# Shaping a minibinder against a DinB-like protein

The target is a DinB-like domain-containing protein from *Aliivibrio*: MPMKEREIIELSPVISGCIDELQQGLQLLNNISDRDYTHLASPYVDSSIGEHFRHILDLFYAIRTAQDEEAINYNNRRRGHLIETNKELAIKELNSIIQWLNLLPQQYLTRSISLITEVCPYVTQSHAMKSSIEREITFASLHASHHYALMKVITRLLNINTISTFGYAPTTSSFLRGDA

The starting binder has 68 residues: SGRRVLDALLDVARERAGPAYPAAAEVLRRGYDGRATRADVESVMSLILNVDPEDRVFQQLRDFLMNS

In silico complex, binder last:
């Protein structure tokens, strides 16, 4: 059994980086109360941490549900979904995504896939573009990083303490850990 | 008031602007004081948040920073 076990060892850097990004989200959620999750930093902003997590999770949801289909459709959003107000559902979905990422075959990451997205702000008009699963996972991970930066501002307005690396860009976090 | 937004944005800039932090912080402080343009403030906020100025949270933060 020895050679097979040694050969399957490492996650793609895309996947391990994405998992690190999602684990930042889990650390935040485990550090805040249920009330903090829905609390609005009024009058400064009108979105909750929960709404930001629903945005993050919607991109991964679109990628995961398109696995057996021809196109990822980022236009469909789960606005008002219980994830916006139920922190435990967000934690459950984050853990499910991390588990899914750990199980992805390497050949799946390089598969071609189409995207459907809006290209005109004045009328509903969609455009299909070619991409790969790993490019879309990277996009969803960077998108999460942007929401974490906004949530870092929100946590400061709400007087919620975060770990010092929360909201850092992936390259900065790797540097601070000494991996670079 | 806008002071809380300024302090929050300075904290994010400290962690995300890298070598640009001194210049970014100065623009944010001047924006708060009414001594920087909207374009300069938006450029710094885009740098530290990596989000388009059309984002709703971005705009809310910018407005509180500059209109307090």
């Amino acid at each position: 059994m020895p050679m097979k076990e040694r050969e399957i060892i490492e996650l793609s850097p895309v996947i391990s980086g994405c998992i690190d990004e999602l684990q930042q989200g889990l650390q935040l959620l485990n550090n805040i109360s249920d009330r903090d999750y829905t609390h609005l930093a009024s009058p400064y902003v009108d979105s909750s941490i929960g709404e930001h997590f629903r945005h993050i999770l919607d991109l991964f949801y679109a990628i995961r549900t398109a696995q057996d289909e021809e196109a990822i459709n980022y236009n469909n959003r789960r606005r008002g979904h219980l994830i916006e107000t139920n922190k435990e559902l967000a934690i459950k979905e984050l853990n499910s995504i991390i588990q899914w990422l750990n199980l992805l075959p390497q050949q799946y990451l390089t598969r071609s896939i189409s995207l459907i997205t809006e290209v005109c702000p004045y009328v509903t008009q969609s455009h299909a573009m070619k991409s790969s699963i790993e490019r879309e996972i990277t996009f969803a991970s960077l998108h999460a990083s942007h929401h974490y930066a906004l949530m870092k501002v929100i946590t400061r307005l709400l007087n919620i303490n975060t770990i010092s690396t929360f909201g850092y860009a992936p390259t900065t976090s790797s540097f601070l850990r000494g991996d670079a | 008031s806008g002071r809380r937004v300024l302090d929050a944005l300075l904290d994010v800039a400290r962690e995300r602007a890298g070598p640009a932090y001194p210049a970014a912080a100065e623009v944010l402080r001047r924006g708060y004081d009414g001594r920087a343009t909207r374009a300069d403030v938006e450029s710094v906020m885009s740098l530290i948040l990596n989000v388009d100025p059309e984002d709703r949270v971005f705009q809310q933060l910018r407005d509180f920073l500059m209109n307090s």

The site combines a helical stretch of the target, Ser145 to Leu157, with loops at Pro43 to Ser47 and Phe166 to Ala169. The binder's first helix runs past target Lys152, Arg156 and Leu157, its third helix and following loop meet His146 and Leu150, and its fourth helix faces Pro43 to Asp46. Every structure and binding outcome here comes from prediction, not measurement.

## Step 1

Changing binder serine 1 to aspartate, aspartate 11 to glutamate and glutamate 15 to lysine is expected to weaken binding greatly. The variant cannot be placed reliably on the target. Lys15 may repel target Lys152, the former salt-bridge partner of Glu15. The starting design remains the current lead.

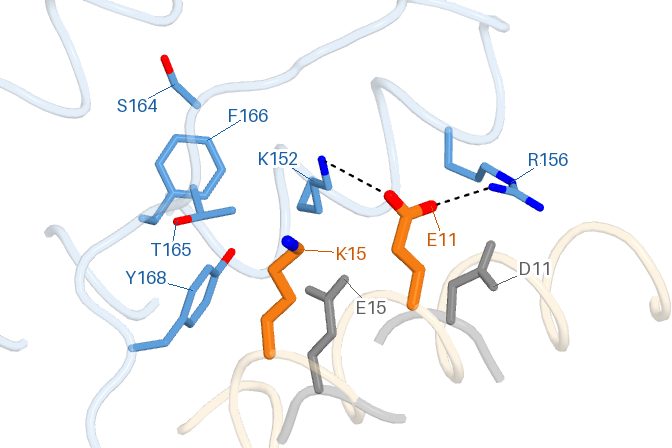
Glutamate 15 to lysine and aspartate 11 to glutamate, old side chains gray and new orange, with target residues including Lys152 and Arg156 blue. Dashes in these pictures mark polar contacts in a single prediction; the text counts only contacts that most of the models share.

## Step 2

The variant with alanine 8 to serine and isoleucine 48 to leucine is predicted to be far less able to bind. Ala8 rests against target Leu157, while Ile48 only grazes Ala149. A hydroxyl may suit that nonpolar contact poorly, but no dependable complex emerges to show the cause.

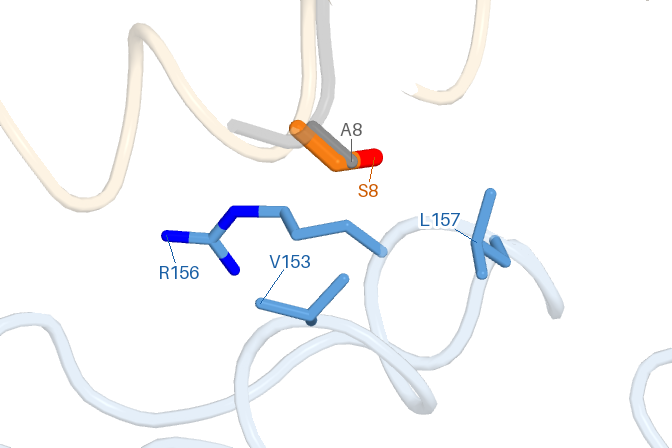
Alanine 8 to serine, with target Val153, Arg156 and Leu157.

## Step 3

There is reason to expect that changing asparagine 50 to glycine and valine 57 to aspartate makes binding much stronger. In the loop, Gly50 keeps only the backbone hydrogen bond to target His146. In the fourth helix, Asp57 trades valine's contact with target Leu150 for packing against Val45 and hydrogen bonds to Ser47 and His52. These polar partners plausibly suit a carboxylate, though either substitution could drive the gain. Both enter the current lead.

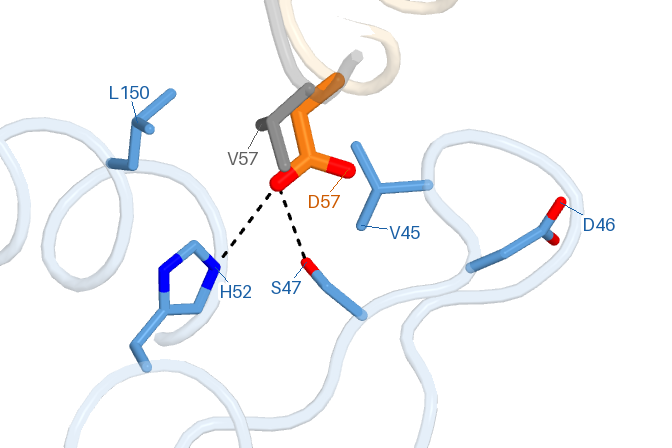
Valine 57 to aspartate, with target Val45, Ser47, His52 and Leu150.

## Step 4

Changing glutamate 15 to aspartate, arginine 16 to glutamate and glycine 50 to phenylalanine is expected to weaken binding sharply. Both acids pair with target Lys152, and Phe50 leans on His146. However, Arg16's hydrogen bonds to target Ser145 and its contact with Ala149 disappear, which may outweigh the additions.

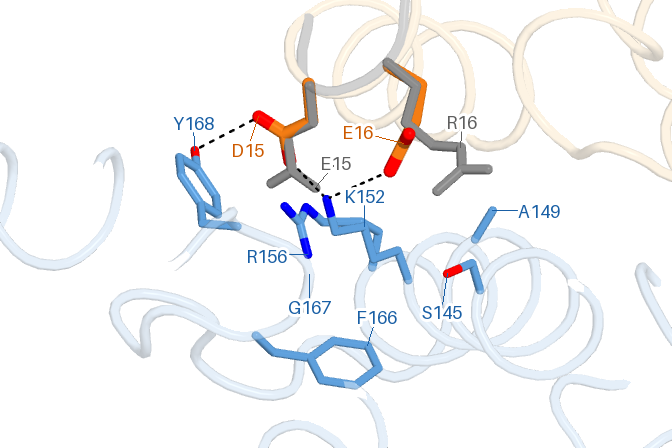
Glutamate 15 to aspartate and arginine 16 to glutamate, with target Ser145, Ala149, Lys152 and Tyr168.

## Step 5

The variant with arginine 56 to proline and glutamine 60 to alanine is predicted to bind far less well. Position 56 hardly reaches target Asp46 in either form, but Ala60 loses glutamine's hydrogen bonds to Asp46 and its packing against Val45. Proline may also disturb the fourth helix.

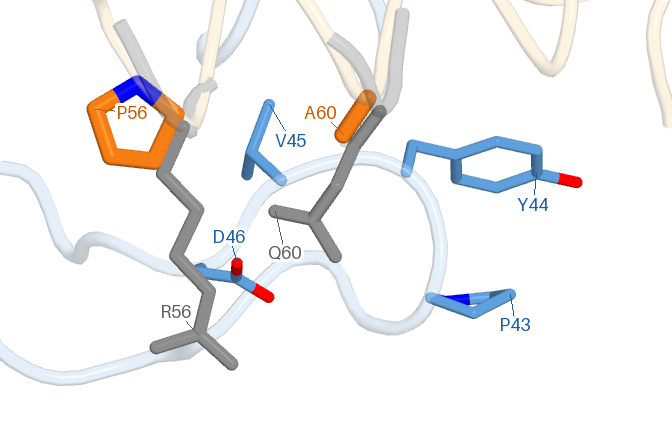
Glutamine 60 to alanine and arginine 56 to proline, with target Pro43 through Asp46.

## Step 6

There is reason to expect that changing arginine 56 to glutamate, glutamine 60 to histidine and leucine 61 to tryptophan makes binding much weaker. Trp61 reaches more of the target helix than leucine does, and His60 still hydrogen-bonds to target Asp46. However, binder Glu56 and Asp57 now sit near that acid, and Asp57 loses its bonds to target Ser47 and His52. Repulsion may cost more than the packing returns.

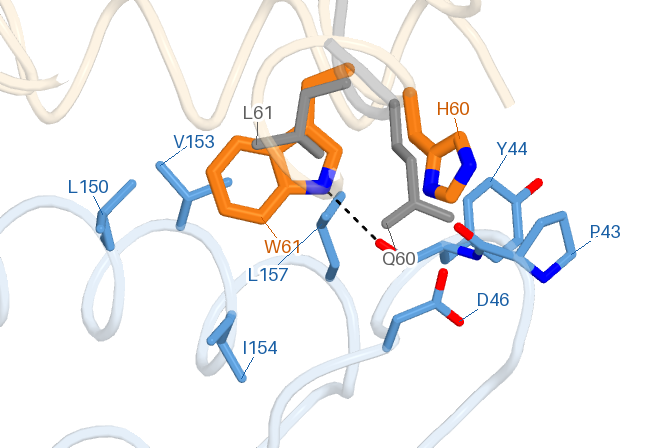
Leucine 61 to tryptophan and glutamine 60 to histidine, with target Pro43, Asp46, Leu150 and Val153.

## Step 7

Changing leucine 9 to phenylalanine and aspartate 57 to isoleucine is expected to weaken binding greatly. Phe9 makes firmer contact with target Val153, and Ile57 lies against His52 and Leu150. Isoleucine cannot reproduce aspartate's side-chain hydrogen bonds, which supports a polar preference here without isolating it.

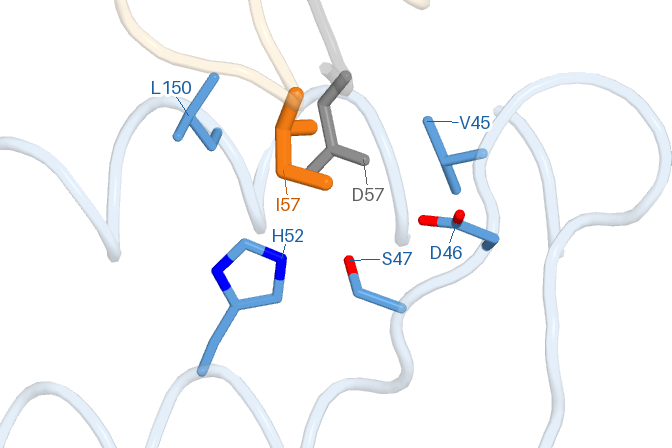
Aspartate 57 to isoleucine, with target Ser47, His52 and Leu150.

## Step 8

The variant with glutamate 15 to serine and valine 51 to threonine is predicted to be better able to bind. Ser15 replaces the salt bridge to target Lys152 with a hydrogen bond, settles against Tyr168 and bonds through its backbone to Ala169 and Thr172. The shorter side chain may let this target loop approach. Thr51, like valine, stays marginal. Both join the current lead.

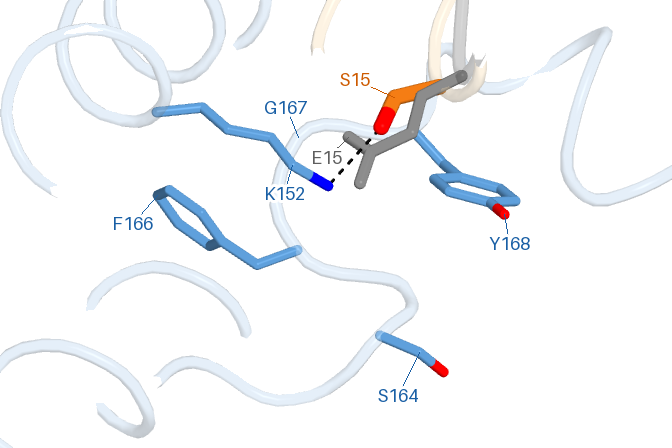
Glutamate 15 to serine, with target Lys152 and Tyr168.

## Step 9

There is reason to expect that changing serine 15 to aspartate, leucine 49 to phenylalanine and leucine 61 to arginine makes binding much weaker. No trustworthy arrangement is found. In the current lead, Leu49 covers target Ala149 and Leu150, and Leu61 meets Val45 and Val153. Burying arginine's charge between those valines is one possible cost.

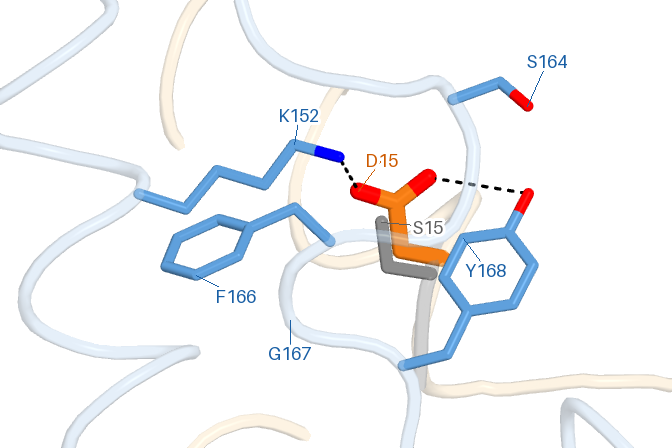
Serine 15 to aspartate, with target Lys152 and Tyr168.

## Step 10

Changing serine 15 to aspartate and arginine 16 to serine is expected to weaken binding sharply. Asp15 restores a salt bridge to target Lys152, but Ser16 touches only Tyr168, forfeiting arginine's hydrogen bonds to Ser145 and Gly167. Serine is probably too short to span these partners.

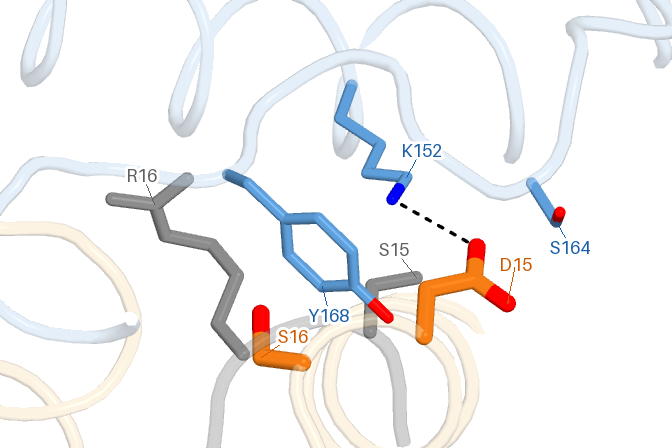
Serine 15 to aspartate and arginine 16 to serine, with the old binder overlaid on the new pose beside target Lys152, Ser164 and Tyr168.

## Step 11

The variant with serine 15 to histidine and threonine 51 to phenylalanine is predicted to bind about as well as the current lead. His15 hydrogen-bonds to target Ser164 and Tyr168 instead of Lys152. Phe51 gains packing against target His146, His147 and Leu150, while binder Leu49 loses its Leu150 contact. Gains and losses may cancel, and neither substitution is kept.

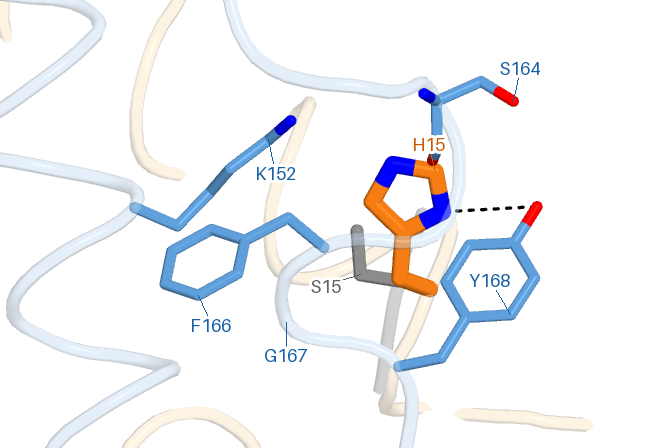
Serine 15 to histidine, with target Lys152, Ser164 and Tyr168.

## Step 12

There is reason to expect that changing arginine 4 to proline, valine 27 to threonine and phenylalanine 64 to histidine makes binding stronger. Near the start of the first helix, Pro4 gives up arginine's contacts with target Leu157 and rests on Tyr44. His64 preserves ring packing against target Pro43 and Tyr44 and adds a hydrogen bond to the Pro43 backbone. Position 27, in the second helix, makes no lasting contact either way. Their shares cannot be separated, and all three enter the current lead.

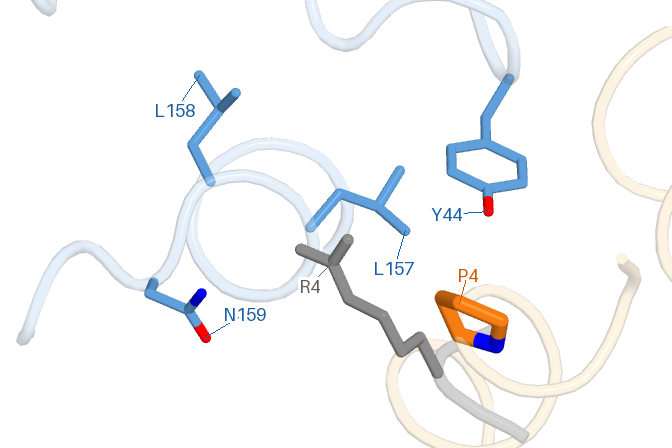
Arginine 4 to proline, with target Tyr44 and Leu157.

## Step 13

Changing arginine 16 to histidine, threonine 51 to phenylalanine and glutamine 60 to glutamate is expected to weaken binding greatly. His16 keeps the bond to target Gly167 but loses Ser145, while Phe51 packs as in step 11. Glu60 loses glutamine's bonds to target Asp46, probably because a carboxylate cannot donate hydrogen bonds and repels another acid.

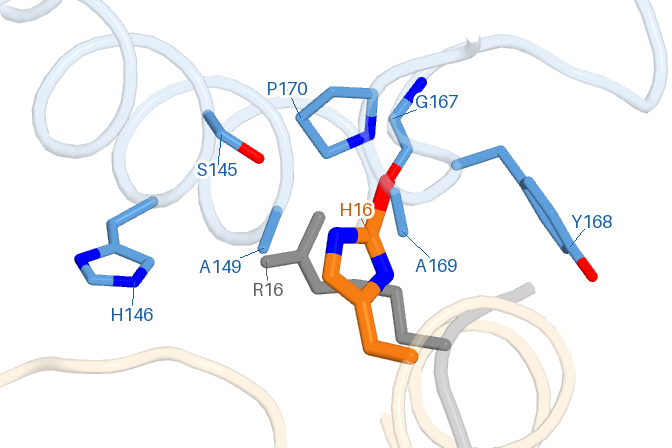
Arginine 16 to histidine, with target Ser145, Ala149, Gly167 and Tyr168.

## Step 14

The variant with alanine 8 to methionine, leucine 47 to phenylalanine and isoleucine 48 to valine is predicted to be far less able to bind. Its placement is too uncertain for contacts to explain why. Methionine might crowd target Val153 and Leu157, where alanine fits. Binder positions 47 and 48 have little target contact and might instead affect the fold.

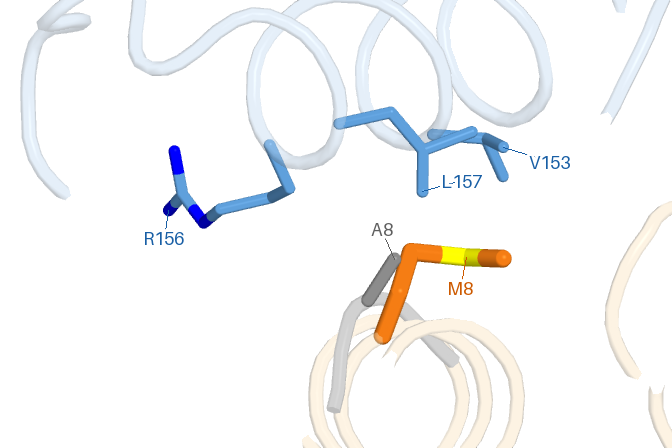
Alanine 8 to methionine, with target Val153, Arg156 and Leu157.

## Step 15

There is reason to expect that changing aspartate 11 to alanine, valine 12 to glutamine and arginine 16 to isoleucine makes binding much weaker. Ala11 loses the salt bridge to target Arg156, and Ile16 exchanges arginine's network for contact with Tyr168. Gln12 retains valine's packing and adds a hydrogen bond to target Arg156, apparently too little to compensate.

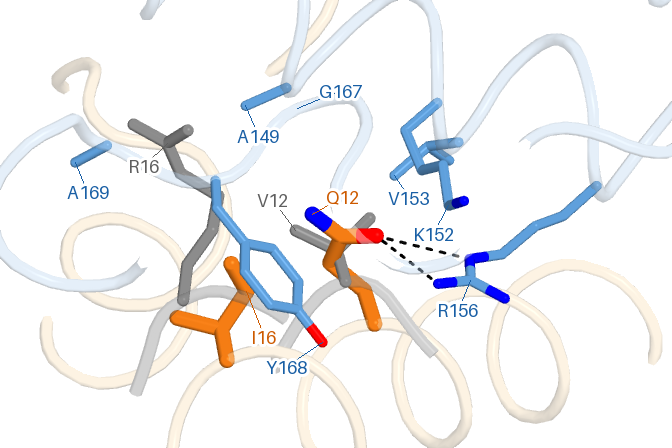
Arginine 16 to isoleucine and valine 12 to glutamine, with target Lys152, Val153, Arg156 and Tyr168.

## What this target wants

The best design combines steps 3, 8 and 12 and is predicted to bind far better than the start: SGRPVLDALLDVARSRAGPAYPAAAETLRRGYDGRATRADVESVMSLILGTDPEDRDFQQLRDHLMNS

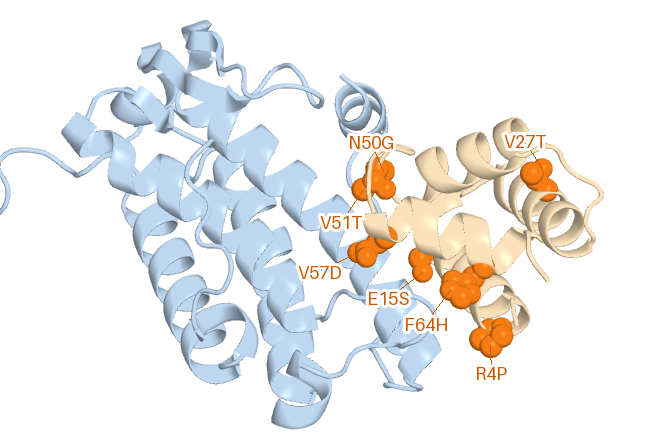
The final complex, target pale blue and binder pale orange, with side chains that differ from the start as orange spheres.

The predictions favor hydrogen bonding at three binder positions: a long arginine at 16 for target Ser145 and Gly167, an aspartate at 57 for Ser47 and His52, and a neutral glutamine at 60 for Asp46. Binder Asp11 complements target Arg156, whereas position 15 accepts uncharged polar residues such as serine.

Modest nonpolar side chains, binder Ala8, Val12, Leu49 and Leu61, cover the target helix, while the rings of Pro4 and His64 meet target Tyr44. Binder Gly50 holds target His146 through its backbone alone.

The predictions discourage replacing binder Arg16, Asp57 or Gln60, adding further acids near target Asp46, changing Ala8 to something polar or bulky, and gaining packing at the expense of hydrogen bonds. Because every step combines substitutions, each preference remains an inference.